# A Helical Minibinder on a Skermania SRPBCC Protein

The surface that the binder covered on this SRPBCC family protein from Skermania was largely hydrophobic. Aliphatic and aromatic side chains from strands and helices lined it, and loops supplied charged groups and exposed backbone.

Target sequence: MVEIHVVEVTDAPVEIAFDYVANYENFPKFMYGMSALKPTTPDNTRGLGATFEGGMQLGPVHLKSTVETIEYEENKVLAVDSIKGFDVDMKFKFTPVDEHHAEVDAYVTYRLPGGIAGKALGKTIEPFVKIAVKYSTHELKKQIAEQYEQRKAG

The starting design was an 84-residue minibinder that laid its first helix across this surface.

Starting sequence: SFDSLSKEEQKKVLDRRYDAAILLIAMAIDILKKAKLYREGLNDAYKAINELVSEFPELGSDIDANIKALKAELKAAIEGQAKL

Modelled complex:
């Protein structure tokens, strides 16, 4: 198991930062390589047990996953686990900094096959996973700030 | 735990982990191509794909197709960078 942890301080209150991540339609806007998420629990698209089919399109490669929200506390935490397809989990923790700023802690967890090849692969790809997570979390910060500016203007 | 699962459940868990490996290899290659920086990184990714495929029997038609496409993209990228 490998866990990648990245921290950003967003230029928005915690409520805005959390609301942005809690809206499944926003994931393709910031997650590196992600296709649109499709709810498979249409009566629950936000909160514990909300389930989505998602995919990644990376060059010629298209891979699918089904994710379920396994941890949900308004303005504090949202975690989604993969329950089908590629085994990658995501968690976001939110901490108020002040009236206009919130810290977002992003966690990405993945499991690779064991053995000599799996261990060598893990070492080779981990720097690229860190780059992708860091890029995605920075893009998330930008998207949250834009949403906050739009709400203030409107 | 993994060891407490049935052989059928263990296979399902492993299949999902192989999907994650293919995803992350594809992501690494995509980053390298966009950066246009690392011939050595592309060769390492190619070696990792070959080792993964050689250790495992047929993973399923979708996985095999993704591996074939990724190898073709990697070969083209390596040949393209050799001309720079």

Every structure and every effect on binding described here was computed, not measured. All mutations were in the binder, and each mutant was compared with the baseline, the best design up to that point.

## Arg16→Lys + Ala20→Pro

There was reason to expect that Arg16→Lys + Ala20→Pro weakened binding. Arg16 had hydrogen-bonded to the target's Ser82 and Gly85 and formed a salt bridge with its Asp87, which Ala20 also touched. The mutant could not be placed reliably. Proline may have distorted the first helix, although its effect was not isolated.

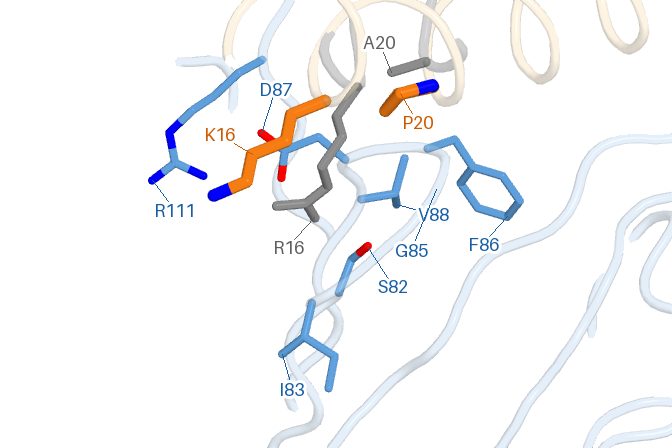
Arg16→Lys + Ala20→Pro overlaid on the baseline pose near target Ser82 and Asp87, with old side chains gray, new ones orange and target residues blue. Throughout, dashed lines are the polar contacts of just the one model drawn; the text counts only contacts that most of the models share.

## Glu55→Gln + Glu73→Lys

Against the baseline, the predicted outcome of Glu55→Gln + Glu73→Lys was a loss. Glu55 had hydrogen-bonded to the backbone of target Ala117, and Glu73 had rested against target Pro60. No dependable binding mode remained. The shift toward positive charge may have been unfavorable beside the site's lysines and arginine.

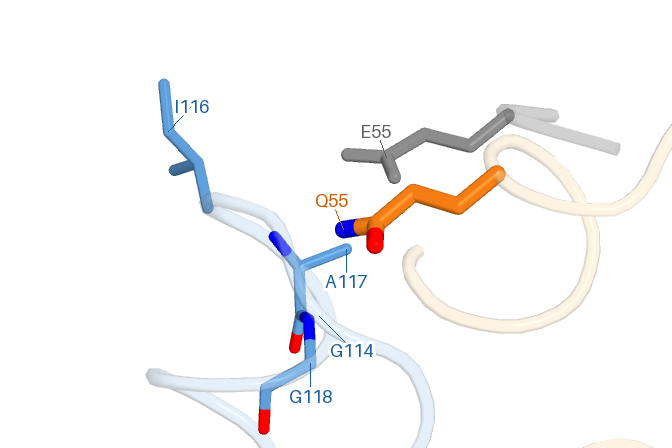
Glu55→Gln overlaid on the baseline pose near target Ile116 and Ala117.

## Ala20→Val + Asn66→Arg

Predicted affinity after Ala20→Val + Asn66→Arg was reduced. Ala20 had sat against target Asp87 and Asn66 against target Leu63, whereas the mutant's position was uncertain. Either larger side chain could have crowded the interface, and arginine would also have brought charge to a nonpolar patch.

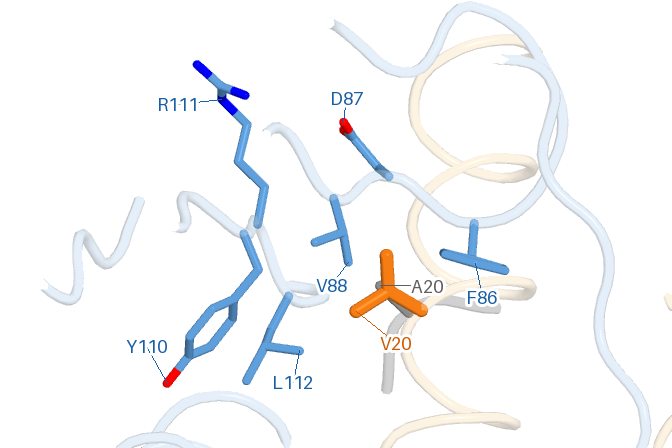
Ala20→Val overlaid on the baseline pose near target Asp87 and Tyr110.

## Asp19→Ser + Glu51→Trp

The Asp19→Ser + Glu51→Trp mutant's engagement with the target was predicted to intensify, and it became the baseline. Ser19 kept the contact that aspartate had made with target Phe86. Glu51 had grazed target Ala117 and Ala120, while Trp51 found no consistent partner, and binder Glu55 lost its hydrogen bond. Removing a charge beside an aromatic ring may have helped, but neither mutation could be credited alone.

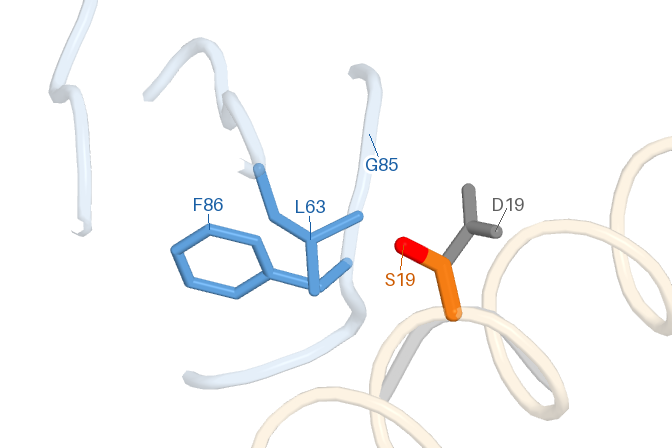
Asp19→Ser beside target Leu63, Gly85 and Phe86.

## Phe56→Tyr

With Phe56→Tyr, predicted binding stayed about level. Phe56, in a binder loop, had made no lasting contact. Tyrosine reached target Pro113 and hydrogen-bonded to the backbone of target Gly114. These added contacts brought no evident advantage, and the mutation was not kept.

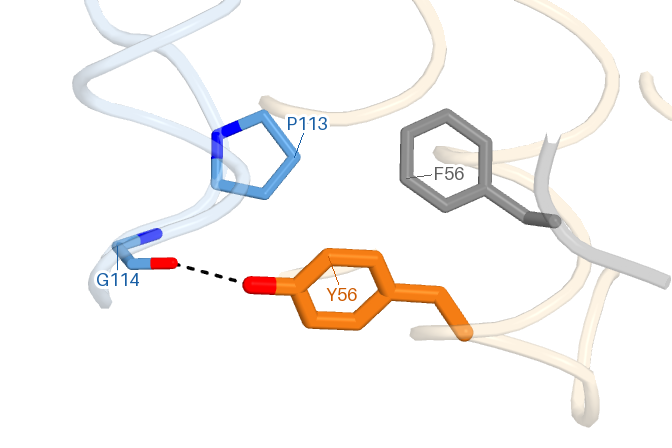
Phe56→Tyr near target Pro113 and Gly114, with the old binder overlaid on the new pose.

## Arg17→Lys + Leu24→Lys

There was reason to expect much weaker binding from Arg17→Lys + Leu24→Lys. Arg17 had lain along target Arg111, Leu112 and Pro113, despite the neighboring like charge. Leu24 had nestled among target Tyr110, Ile125 and Val129. No credible complex emerged. The first mutation conserved charge, so the cost of burying Lys24 in a hydrophobic cluster seemed the likelier cause.

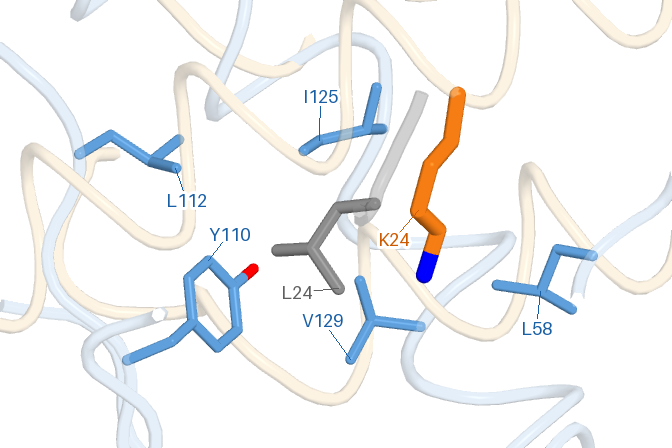
Leu24→Lys overlaid on the baseline pose among target Tyr110, Ile125 and Val129.

## Lys71→Glu

Relative to the baseline, the computed outcome of Lys71→Glu was a large gain, and the mutation was carried forward. Neither residue at this fourth-helix position held any contact with the target. Elsewhere, the binder's second helix gained partners: Ala48 met target Tyr135, and Ile49 met target Tyr32 and Tyr135. Binder Phe56 also now lay against target Pro127, Lys130 and Ile131. The charge reversal presumably acted indirectly, perhaps through the arrangement of the binder's helices.

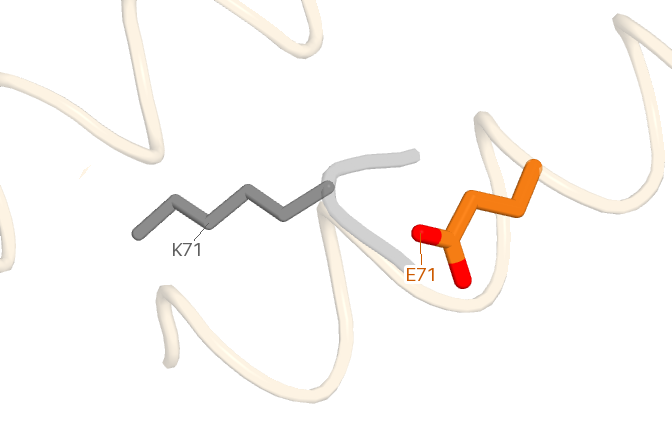
Lys71→Glu, with the old binder overlaid on the new pose and no target residue near enough to draw.

## Ile22→Lys + Leu70→Val

Modelled affinity after Ile22→Lys + Leu70→Val was sharply reduced. Ile22 had covered target Leu63, and Leu70 had leaned on target Phe128. The mutant had no well-defined placement. One hydrophobic contact had acquired a charge and the other had been shortened, so either could have contributed.

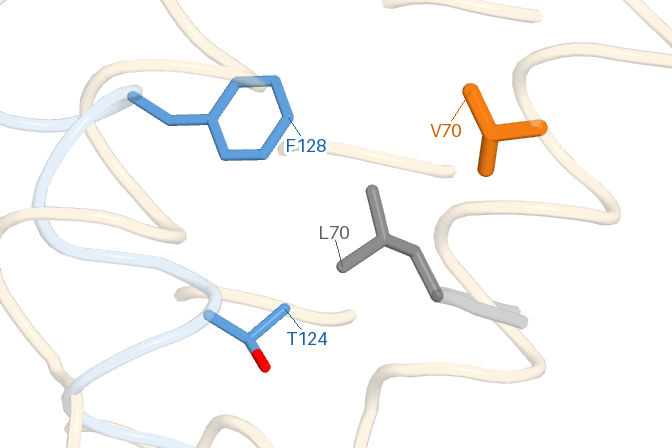
Leu70→Val overlaid on the baseline pose near target Thr124 and Phe128.

## Phe56→Tyr + Glu73→Ile

Engagement by the Phe56→Tyr + Glu73→Ile mutant was expected to remain steady. Tyr56 retained target Pro127 and Ile131 but lost Lys130, and Ile73 only brushed target Leu121, against which Glu73 had packed. The interface apparently tolerated these modest changes, and the baseline stood.

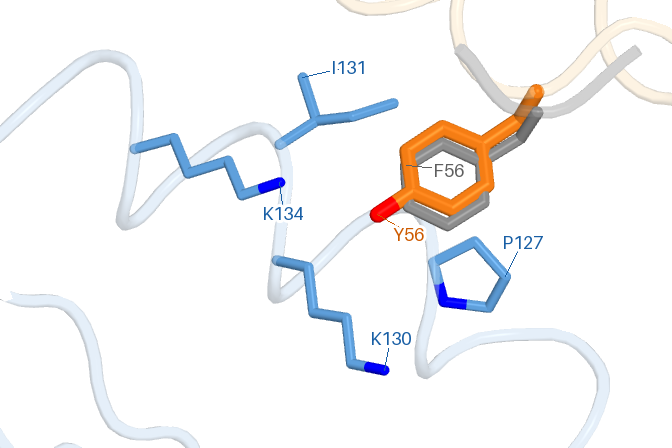
Phe56→Tyr beside target Pro127, Lys130 and Ile131.

## Arg16→Met

With Arg16→Met, predicted binding went down steeply. Arginine's hydrogen bonds and salt bridge along the target's Ser82 to Asp87 segment disappeared, and methionine lay against target Ala117 instead. A nonpolar side chain was probably a poor match for that segment's exposed backbone and carboxylate.

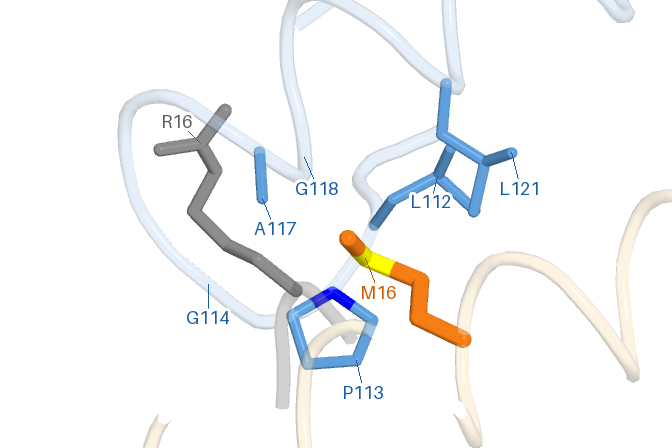
Arg16→Met near target Pro113 and Ala117, with the old binder overlaid on the new pose.

## Ala26→Leu + Ala28→Leu

There was reason to expect that Ala26→Leu + Ala28→Leu made binding far weaker. On the first helix, Ala26 had fitted against target Leu58 and Val61, and Ala28 against target Phe128. The mutant found no convincing fit. Leucine suited these neighbors chemically, which suggested that one or both sites lacked room for it.

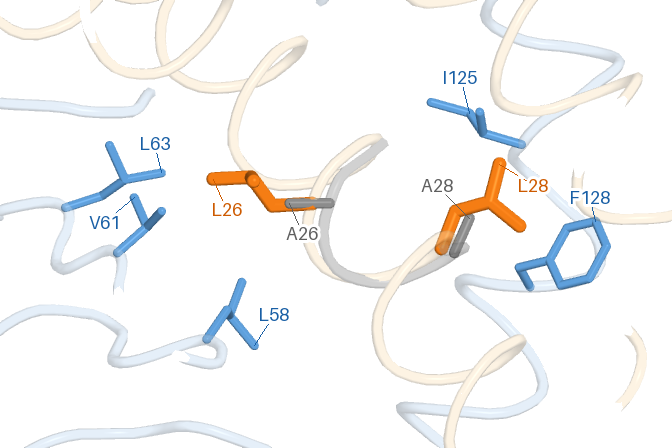
Ala26→Leu + Ala28→Leu with target Leu58, Val61 and Phe128.

## Ile49→Ser

Compared with the baseline, Ile49→Ser was a predicted loss. Isoleucine had touched both Tyr32 and Tyr135 of the target, and serine held neither. Binder Leu52 also left target Ile131 and Lys134. Binder Trp51 picked up target Lys134, Tyr135 and His138, but this apparently did not replace a branched hydrocarbon packed against the aromatic rings.

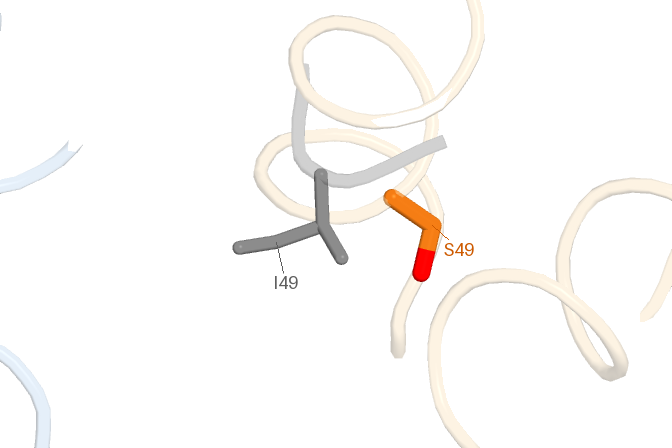
Ile49→Ser, with the old binder overlaid on the new pose and no target residue within drawing range.

## Ile31→Trp + Phe56→Val

Computed affinity after Ile31→Trp + Phe56→Val was reduced. Trp31 kept isoleucine's target partners, Tyr32, Phe128 and Ile131, and added Ala132 and Tyr135, while Val56 lost target Lys130. Meanwhile, binder Leu24 parted from target Ile125, and binder Met27 from target Val129 and Ala132. The bulky indole may have propped the first helix away, though the smaller Val56 could also have mattered.

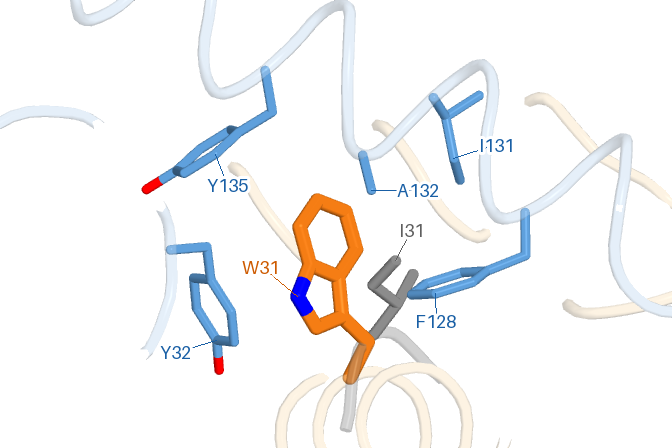
Ile31→Trp among target Tyr32, Phe128, Ile131 and Tyr135.

## Met27→Val + Ala28→Leu

The Met27→Val + Ala28→Leu mutant's engagement was predicted to fade markedly. The long, flexible Met27 had spanned target Tyr32, Leu58, Phe128, Val129 and Ala132, whereas valine reached only Tyr32 and Leu58. Leu28 touched target Ile125 as well as Phe128, but binder Ala48 and Ile49 each lost a tyrosine contact. Removing bulk at one position and adding it at the next probably spoiled the fit.

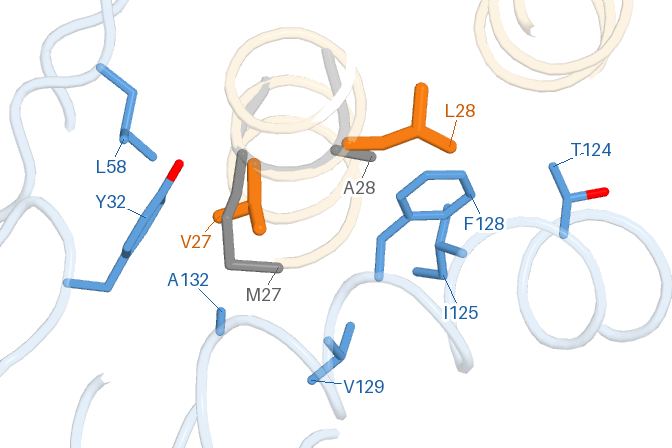
Met27→Val + Ala28→Leu with target Tyr32, Leu58, Ile125 and Phe128.

## Arg16→Asn

With Arg16→Asn, computed binding stayed put, and the baseline kept its arginine. Asparagine gave up the salt bridge and the hydrogen bonds to target Ser82 and Gly85, yet it still touched Gly85 and preserved the backbone-to-backbone hydrogen bond with target Asp87. Methionine had lost that bond. A polar residue that maintained the backbone pairing thus seemed more important than positive charge.

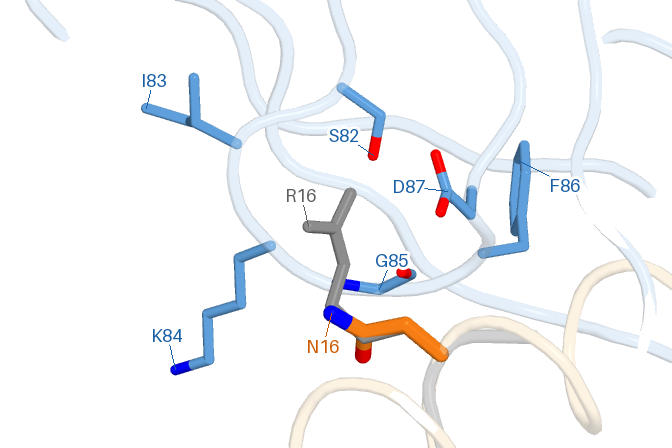
Arg16→Asn beside target Ser82, Gly85 and Asp87.

## Ala28→Ile + Ile49→Leu

Much weaker binding was to be expected from Ala28→Ile + Ile49→Leu. Ile28 added target Ile125 to alanine's contact with Phe128, but Leu49 lost both target tyrosines, and binder Met27 separated from target Phe128 and Val129. Crowding at position 28, altered branching at position 49, or both could have been responsible.

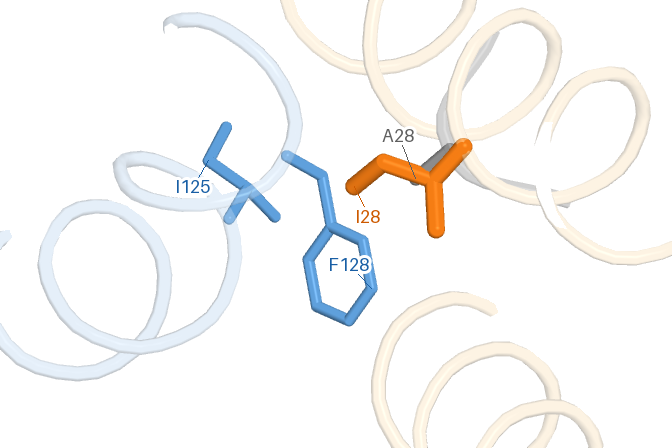
Ala28→Ile beside target Ile125 and Phe128.

## Ala20→Glu + Ile31→Ala

Set against the baseline, the modelled outcome of Ala20→Glu + Ile31→Ala was a large loss. Ala20 had adjoined target Asp87, and Ile31 had lain among target Tyr32, Phe128 and Ile131. The mutant's binding mode was unresolved. Repulsion between carboxylates and a gap in the hydrophobic packing were both plausible causes.

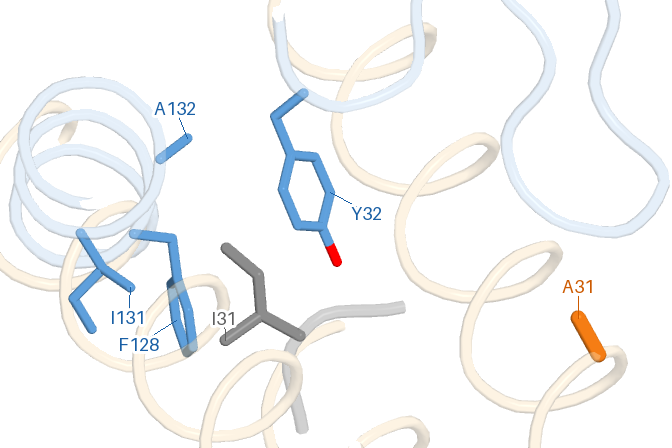
Ile31→Ala overlaid on the baseline pose near target Tyr32, Phe128 and Ile131.

## Leu70→Val

Predicted affinity after Leu70→Val alone was greatly reduced. Valine did not maintain leucine's contact with target Phe128, and the binder shifted. Its Met27 also left that ring, while Ala48 lost target Tyr135 and Ile49 lost target Tyr32. Leucine's reach may have supported the wider arrangement, and its removal could have sufficed for the earlier result with Ile22→Lys.

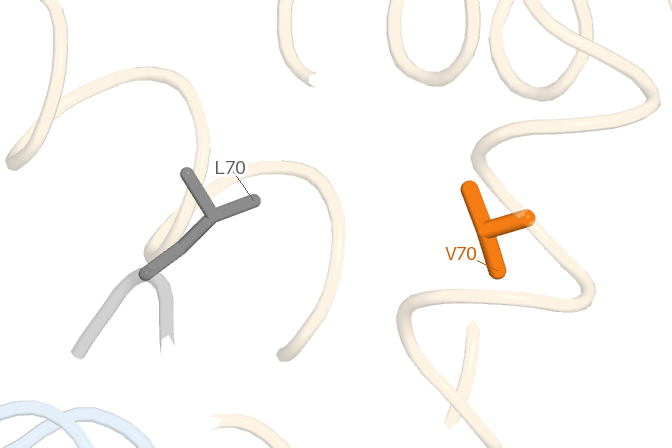
Leu70→Val, with the old binder overlaid on the new pose and no target residue close enough to show.

## Ala28→Ser + Leu42→Lys

Engagement by the Ala28→Ser + Leu42→Lys mutant was predicted to hold steady, and neither mutation was kept. Ser28 touched target Phe128 as alanine had, although binder Met27 lost that ring. Position 42, in a loop, had no regular target partner before or after. The tolerance of serine suggested that small size mattered more than hydrophobicity at position 28.

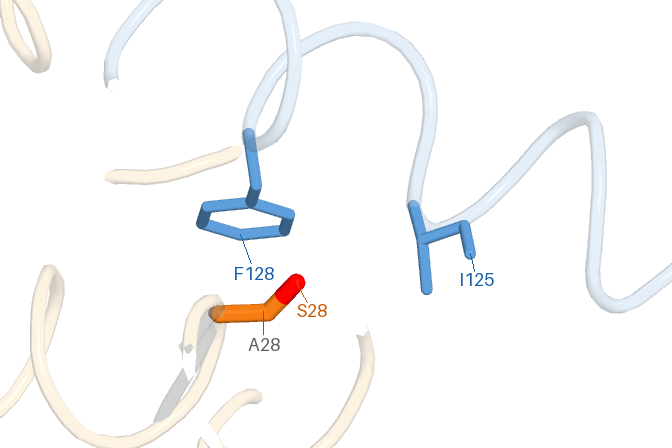
Ala28→Ser beside target Ile125 and Phe128.

## Asp19→Ser + Glu51→Trp + Lys71→Glu

The best design overall carried Asp19→Ser + Glu51→Trp + Lys71→Glu. It was predicted to bind far better than the starting design, with a confidently modelled interface, although only Ser19 among the new residues touched the target.

Final sequence: SFDSLSKEEQKKVLDRRYSAAILLIAMAIDILKKAKLYREGLNDAYKAINWLVSEFPELGSDIDANIKALEAELKAAIEGQAKL

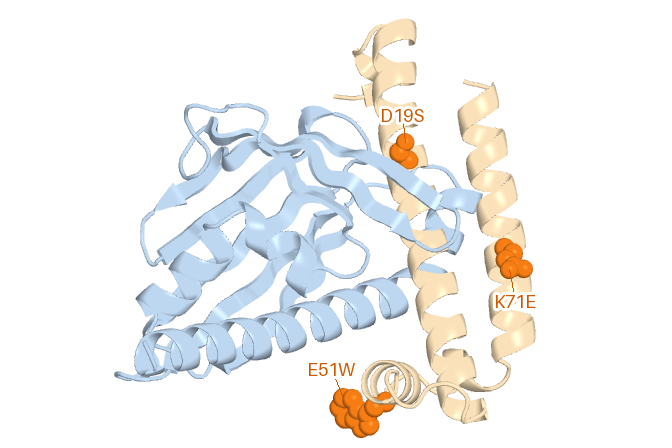
The whole final complex, with the target pale blue, the binder pale orange, and the Ser19, Trp51 and Glu71 side chains as orange spheres.

## What the target wanted from a binder

The predictions favored a first helix with a closely fitted hydrophobic face. Binder Ile22 and Leu23 covered the target's strands, while Leu24, Met27 and Ile31 met the surface around target Tyr32, Ile125 and Phe128. Small residues were favored between them: alanine at positions 20 and 26, and alanine or serine at 28, although that evidence came from paired mutations. Position 16 called for a polar residue, arginine or asparagine, that kept its backbone bond to target Asp87.

Beyond that helix, the predictions favored isoleucine at position 49 against target Tyr32 and Tyr135, leucine at 70 against target Phe128, and glutamate at 71 outside the interface. Ser19 and Trp51 were favored as a pair. They disfavored mutants that put charge into the hydrophobic face, proline or bulk at the alanine positions, or shorter side chains at the main nonpolar contacts.